The site on this Death-on-curing family protein from Clostridia poses a problem of mixed chemistry. Nonpolar side chains from its helices lie among charged ones, next to loops rich in aspartate, so a binder has to cover greasy surface while accommodating the charges around it. The starting design is a helical minibinder of 88 residues. All structures and changes in binding described here are computed, and none has been measured.

Target sequence: MEDIELLCIDDILIIHKEAIEMFGGSSEYYQDSITRVKSIIDQQYPHFDYDKYPTPFKKASMLWYFLTKNHCFVDGNKRVGFYAATVLLKINGYSDLIDDDEAYEKAIEITCLHLTGEDLDQYIIELSTWLEKRFTD

Starting binder sequence: MSKREKKIALLVLADRYLDQMRRARRSPRFVREMEDVMEEVIEKFDEIEDDDEDDEEDDEEIEEVYEELRERMVGIYEEFVEEHPDLQ

Folding the sequences together gives this model.
Amino acid sequence: MEDIELLCIDDILIIHKEAIEMFGGSSEYYQDSITRVKSIIDQQYPHFDYDKYPTPFKKASMLWYFLTKNHCFVDGNKRVGFYAATVLLKINGYSDLIDDDEAYEKAIEITCLHLTGEDLDQYIIELSTWLEKRFTD
Amino acid sequence: MSKREKKIALLVLADRYLDQMRRARRSPRFVREMEDVMEEVIEKFDEIEDDDEDDEEDDEEIEEVYEELRERMVGIYEEFVEEHPDLQ
Repeated sequence: MEDIELLCIDDILIIHKEAIEMFGGSSEYYQDSITRVKSIIDQQYPHFDYDKYPTPFKKASMLWYFLTKNHCFVDGNKRVGFYAATVLLKINGYSDLIDDDEAYEKAIEITCLHLTGEDLDQYIIELSTWLEKRFTD
Repeated sequence: MSKREKKIALLVLADRYLDQMRRARRSPRFVREMEDVMEEVIEKFDEIEDDDEDDEEDDEEIEEVYEELRERMVGIYEEFVEEHPDLQ
């Protein structure tokens, strides 16, 4: 596979702006919102020559999970997580076939989870497989 | 907005409309039409070069593509709403 196109901080901020404009809520940031987002998007890159999320689907799943869970913004975190995942996959050449009920239920599932350690790592792998079945090249 | 910002905004707009139209589970042709426009967003924005010559024709082309695709997305959704007045 060739280089994977990644999201930058400005992409996430645009996604947040669009999510708030569409669905409402506060557009305000916490003092450390930018730092929280940067910490998550940095995980798209290899560290010490090891890429923990080596496929677009694993990177998308990581973004979906952590942007949903980590409260980077006052409002809109569920939408930001989902759109970050779908936008990442689309800019890498994949088109989604996601059933809207499944997407909604998955987003709620992520919001309700309390996973750490190996359970979290396994969930992100399973989420990437869930996405892979719903996107085509 | 920059070229990249326009691309991202269009992809989010399309996802927003798809969410609404797919939840309705009616007239799947609108969903297919929106998916086609999303594919065109990727193709057309990838074709436009931000070349080294600082060509204002590229900036105008980017703006024209953005407005055309945005208007098509809005039009698809407006036609969907018009055909499904009970879904307000």

The binder's first helix does most of the contacting, running from the target's Glu5 and Asp11, across Ile14, Ile15 and Tyr83, to Asp100. Each trial mutates the binder and is compared with the parent sequence, meaning the best design up to that point.

The first trial puts leucine in place of Arg22, on the first helix, and the variant is predicted to bind less strongly. The arginine forms salt bridges with the target's Asp96 and Asp100, whereas the leucine variant cannot be placed with confidence. A hydrocarbon side chain is presumably a poor partner for this acidic loop.

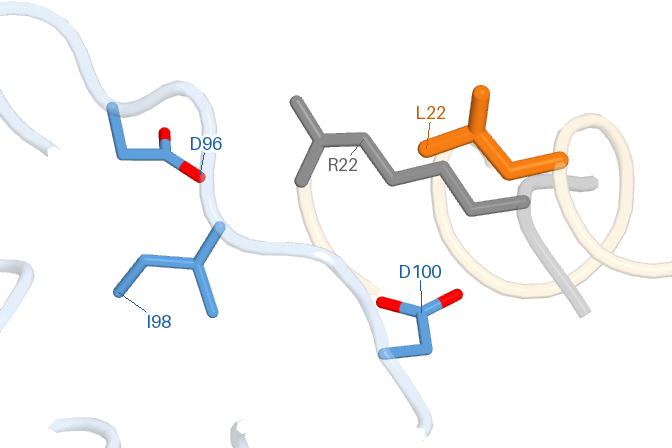
Leucine in place of Arg22 near the target's Asp96, Ile98 and Asp100, with the old side chain gray, the new one orange and target residues blue. Only one of the repeated predictions is pictured each time, with dashes for its possible hydrogen bonds; the discussion ignores those that don't recur across predictions.

Leucine in place of Ala9, earlier in that helix, is a predicted impairment. The alanine only grazes the target's Ile14 and Glu18, and with leucine no reliable binding arrangement emerges. There may be too little room for a larger side chain.

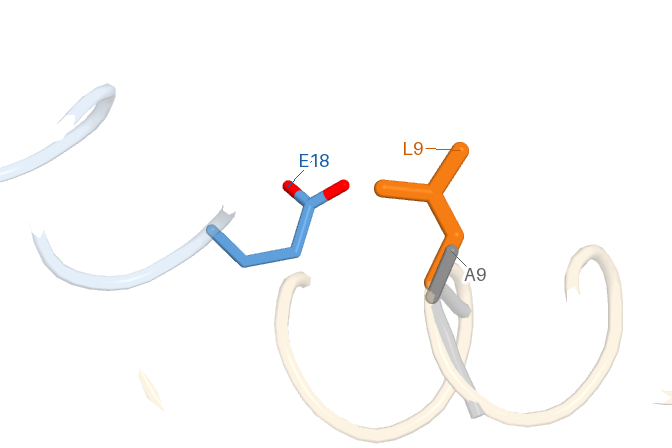
Leucine in place of Ala9, laid onto the parent's pose beside the target's Glu18.

With isoleucine in place of Leu18, the binder is expected to track the parent sequence closely. The leucine merely brushes the target's Asp100, and isoleucine makes no lasting contact. Nearby, the binder's Arg22 gains a backbone hydrogen bond to the target's Ile98 while Arg23 loses one to Asp100. The parent sequence stays.

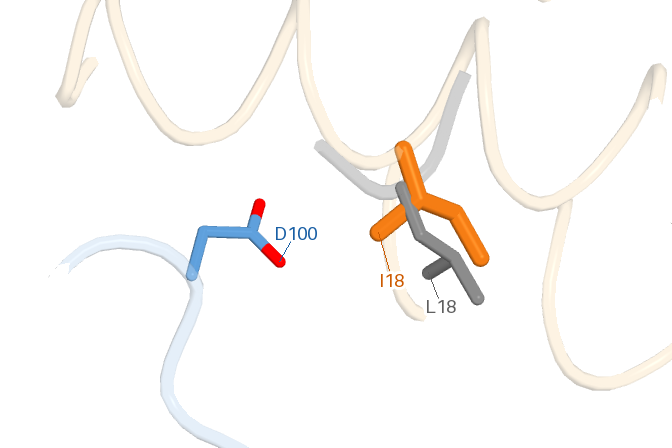
Isoleucine in place of Leu18, with the target's Asp100.

It would seem that alanine in place of Arg16 leaves predicted affinity higher. The arginine packs against the target's Met22, while alanine reaches both Met22 and Phe23, and the binder's Tyr17 also settles against Met22. Removing a long, charged side chain plausibly lets the helix sit more snugly on this nonpolar patch. Ala16 is carried forward.

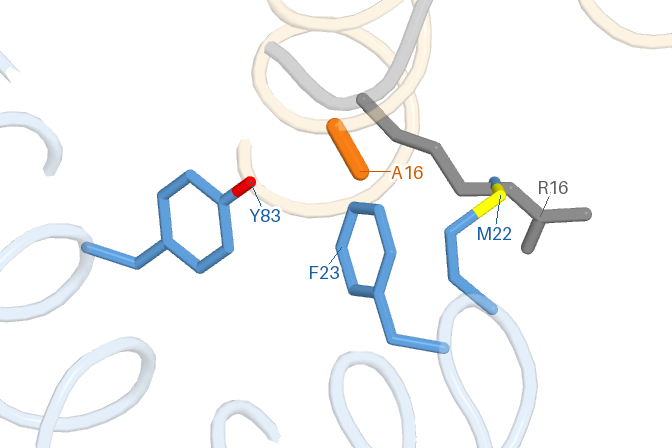
Alanine in place of Arg16, facing the target's Met22, Phe23 and Tyr83.

The next trial puts alanine in place of Arg23, and relative to the new parent sequence it is predicted to bind about the same. Arginine lies against the target's Asp100 and Tyr104, and alanine keeps only the Asp100 contact. The long side chain appears to add little here, and the mutation is not taken up at this point.

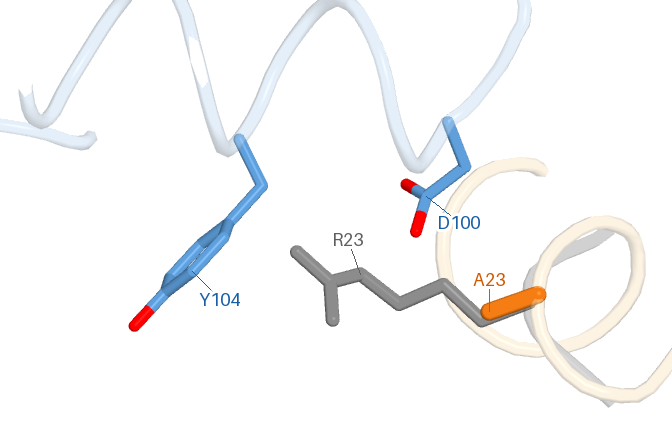
Alanine in place of Arg23, with the target's Asp100 and Tyr104.

The variant with arginine in place of Val12 is expected to bind much less strongly. Valine sits in the middle of the interface against the target's Ile15, Glu18 and Tyr83, and with arginine the complex becomes uncertain. Although Glu18 could offer a countercharge, the spot seems to call for something compact and nonpolar.

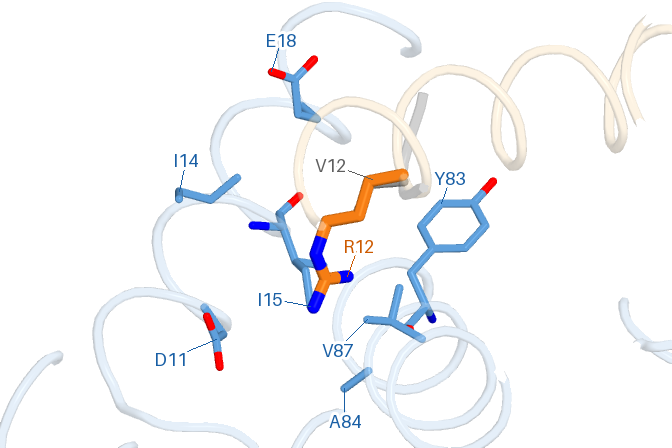
Arginine in place of Val12, laid onto the parent's pose among target residues including Ile15, Glu18 and Tyr83.

Aspartate in place of Arg22 is a predicted impairment, and a large one. In this parent the arginine pairs with the target's Asp96, and the aspartate variant has no dependable docked position. Together with the leucine result, this suggests that giving up the positive charge is costly and facing an acidic loop with another acid costlier still.

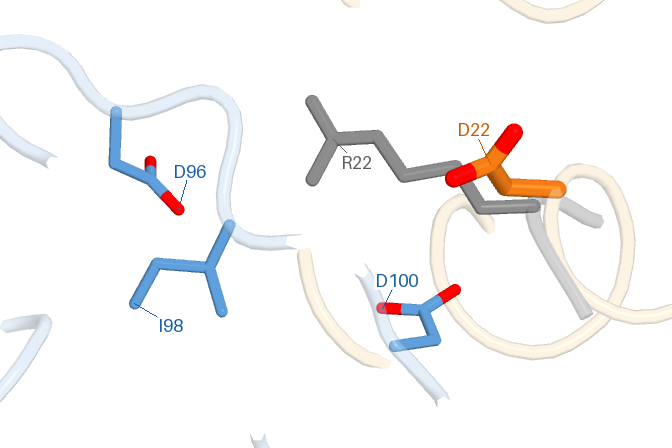
Aspartate in place of Arg22, near the target's Asp96, Ile98 and Asp100.

With valine in place of Tyr17, the binder is predicted to fall far short of the parent sequence. The tyrosine rests on the target's Met22, and the valine variant cannot be confidently docked. Valine offers less surface and is a poorer helix former, either of which could matter.

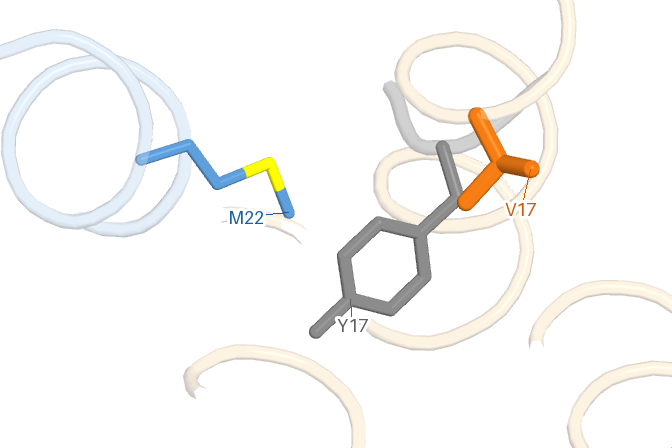
Valine in place of Tyr17, beside the target's Met22.

It would seem that threonine in place of Asp15 leaves predicted affinity much higher. The aspartate looks well connected, packing on the target's Tyr83, hydrogen bonding to Thr86 and forming a salt bridge with Lys90, but it also sits close to the target's Asp96. Threonine simply packs against Tyr83 and Thr86. I infer that the repulsion, and the cost of stripping water from a carboxylate, outweigh those polar bonds. Thr15 joins Ala16 in the parent sequence.

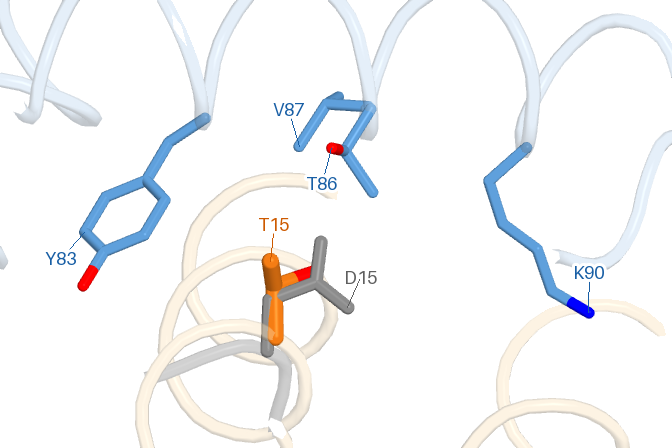
Threonine in place of Asp15, among the target's Tyr83, Thr86, Val87 and Lys90.

The next trial combines aspartate in place of Glu35 with alanine in place of Glu39, both on the second helix, and relative to the parent sequence the double mutant is predicted to bind far worse. Glu35 hardly reaches the target's Asp96, but Glu39 forms a salt bridge with its Lys90 and a hydrogen bond with Ser95. Neither replacement holds a contact. Losing Glu39 is the likelier cause, though the mutations are not tested apart.

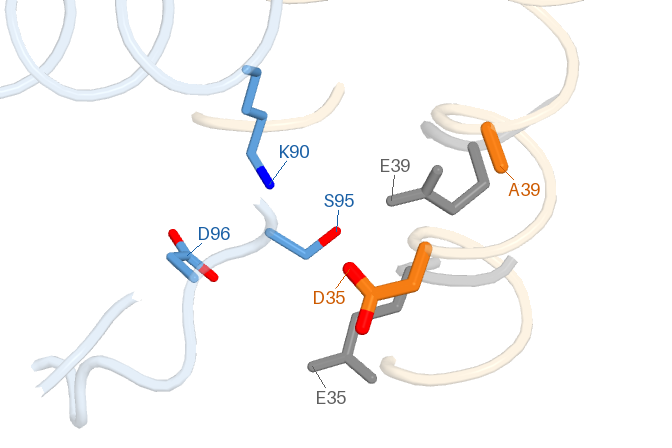
Aspartate in place of Glu35 and alanine in place of Glu39, with the target's Lys90, Ser95 and Asp96.

The variant with valine in place of Ile8, back on the first helix, is computed to bind less strongly. Isoleucine touches the target's Asp11 and Ile14, while valine, a carbon shorter, reaches only Asp11. Despite new contacts farther along the helix, packing against the target's Val87, Met22 and Phe23 is also disturbed. The full bulk of isoleucine may be needed to seat the helix.

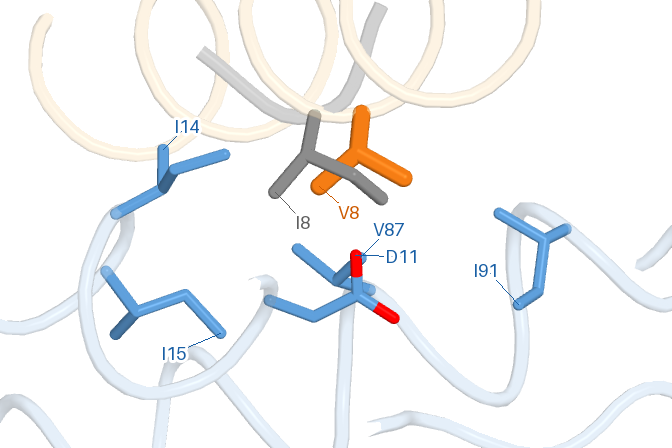
Valine in place of Ile8, with the target's Asp11, Ile14, Ile15, Val87 and Ile91.

Histidine in place of Ile8 is modelled as a severe impairment. It hydrogen bonds to the target's Glu5 and Asp11 and touches Ile91, but gives up Ile14, and the binder's Leu11 and Leu13 lose the target's Val87 and Met22, respectively. Both replacements at position 8 thus forfeit the same nonpolar contacts, and new polar bonds apparently do not compensate.

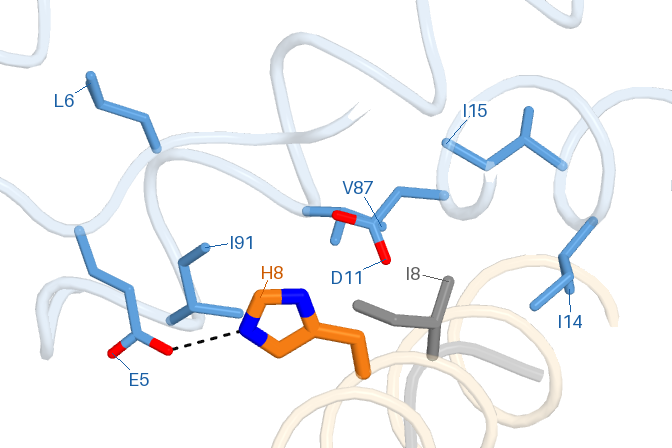
Histidine in place of Ile8, among target residues including Glu5, Asp11, Ile14 and Ile91.

With tyrosine in place of Leu11 and asparagine in place of Val12, the binder is expected to underperform the parent sequence badly. Leu11 packs against the target's Val87 and Val12 against its Ile15 and Glu18, and the double mutant yields no trustworthy complex. Extra bulk at one position or polarity at the other could spoil this central packing, and the trial cannot separate them.

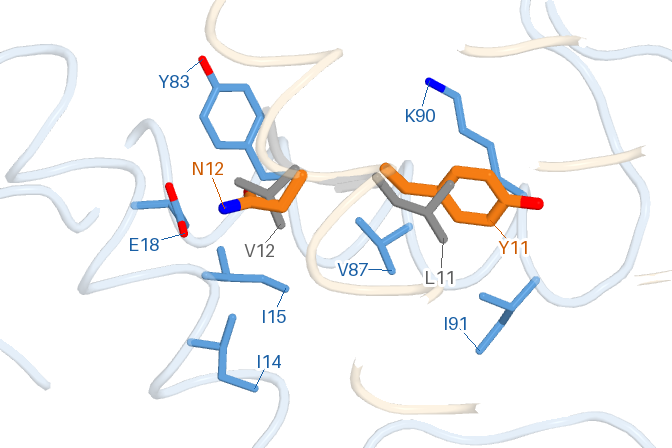
Tyrosine in place of Leu11 and asparagine in place of Val12, near target residues including Ile15, Glu18, Tyr83 and Val87.

Lysine in place of Arg4, together with valine in place of Tyr17, would seem to leave predicted affinity much lower. Lysine keeps the arginine's salt bridge to the target's Asp11 and its hydrogen bond to the Leu6 backbone, but drops the bridge to Glu5. Valine still touches the target's Met22, so loss of that contact is not the explanation, although the binder's Leu11 and Leu13 again lose their packing. Since Val17 alone did badly earlier, little can be concluded about the lysine.

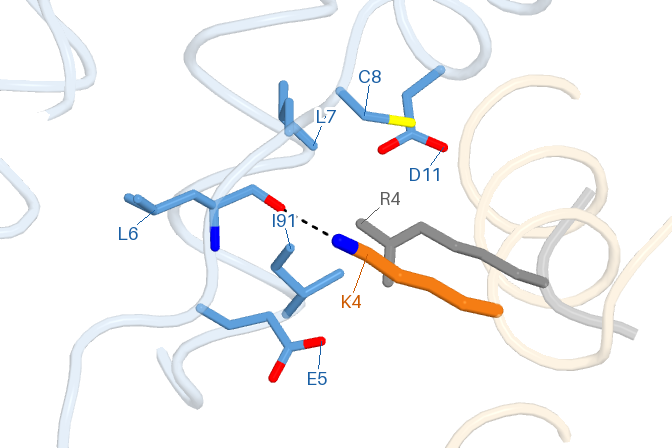
Lysine in place of Arg4, near target residues including Glu5, Leu6 and Asp11.

The next trial puts asparagine in place of Asp19, and relative to the parent sequence it is predicted to bind better. Aspartate only skims the target's Tyr83. Asparagine packs against the target's Phe82, Asp99 and Asp100 and hydrogen bonds to Asp96 and the Ile98 backbone, while its own backbone bonds to that of Asp100. A neutral amide can donate hydrogen bonds where a carboxylate would be repelled, which likely admits it to this acidic loop. Some packing shifts elsewhere, and Asn19 is carried forward.

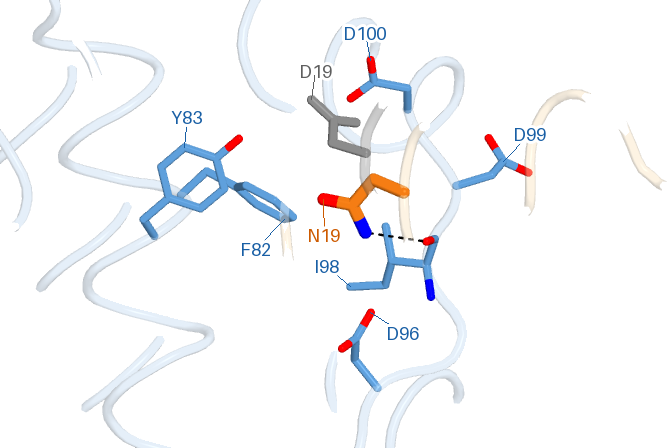
Asparagine in place of Asp19, with the target's Phe82, Tyr83, Asp96, Ile98, Asp99 and Asp100.

The variant with alanine in place of Arg23 and tyrosine in place of Phe45 is expected to bind more strongly. Arg23 by now forms a salt bridge with the target's Asp101, which alanine exchanges for packing against Asp99 and Asp100. On the second helix, Phe45 has no stable contact, whereas tyrosine hydrogen bonds to the target's Glu5 and packs against Ile91. The earlier neutral result for Ala23 points toward the tyrosine, but that was in a different parent, so the credit stays with the pair. Both are kept.

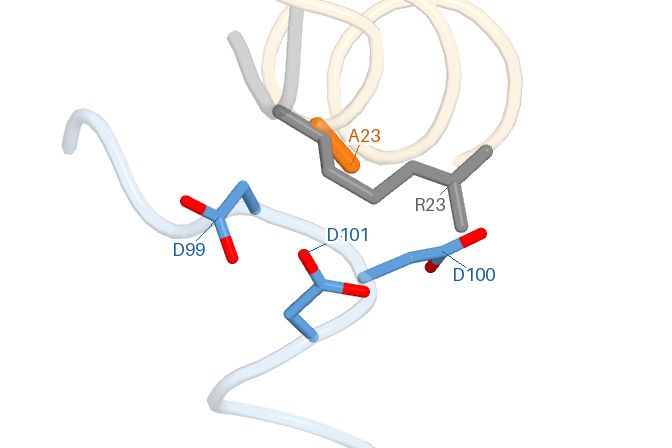
Alanine in place of Arg23, beside the target's Asp99, Asp100 and Asp101.

Serine in place of Ala14 is a predicted impairment. Neither residue holds a contact with the target, and the variant even gains polar bonds elsewhere, including a salt bridge from the binder's Arg22 to the target's Asp96. The contacts do not explain the result, though serine's weaker preference for helices might.

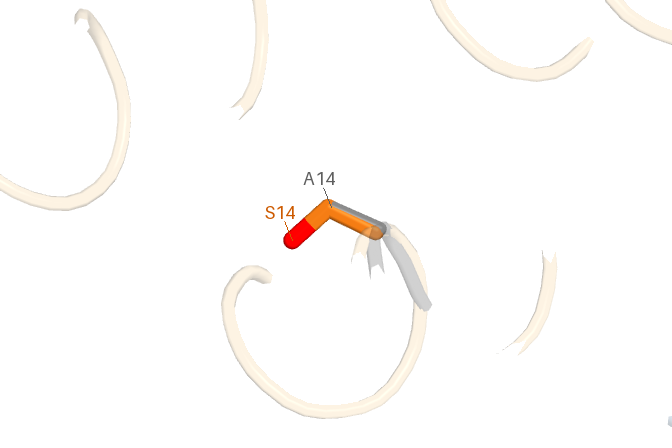
Serine in place of Ala14, with no target residue close enough to be drawn.

The best design overall therefore carries Thr15, Ala16, Asn19, Ala23 and Tyr45. It is predicted to bind far better than the starting design, with a confidently modelled interface.

Final binder sequence: MSKREKKIALLVLATAYLNQMRAARRSPRFVREMEDVMEEVIEKYDEIEDDDEDDEEDDEEIEEVYEELRERMVGIYEEFVEEHPDLQ

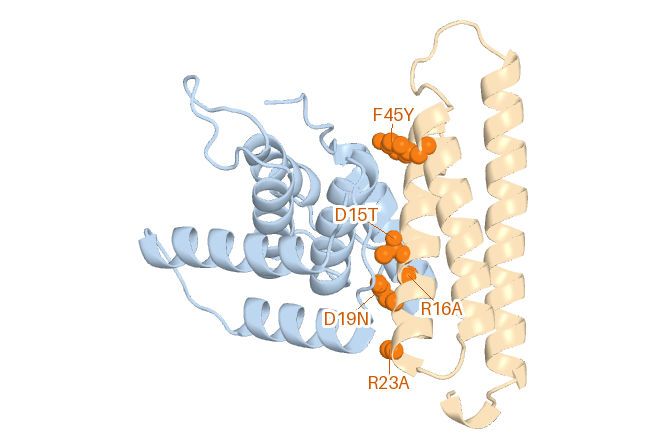
The whole final complex, with the target pale blue, the binder pale orange and side chains that differ from the start as orange spheres.

The predictions favor a helix with a closely fitted, uncharged central face. That means the binder's Ile8, Leu11 and Val12 against the target's Ile14, Ile15, Tyr83 and Val87, threonine at 15 against Tyr83, and a small alanine at 16 against Met22 and Phe23. They also favor keeping alanine at 9 and 14 and tyrosine at 17.

Toward the target's acidic loop, they favor a neutral hydrogen-bond donor at binder position 19 and arginine at 22, although in the final model that arginine packs against the target's Leu97 and Asp99 without a salt bridge. Alanine suffices at 23. At the other end, the binder's Arg4 and Tyr45 engage the target's Glu5, and the second helix's Glu39 seems worth retaining, though each of these is tested only alongside another mutation. What the predictions disfavor is an acid at 15, 19 or 22, a long charged side chain at 12 or 16, and any trade of the nonpolar packing at 8 for hydrogen bonds.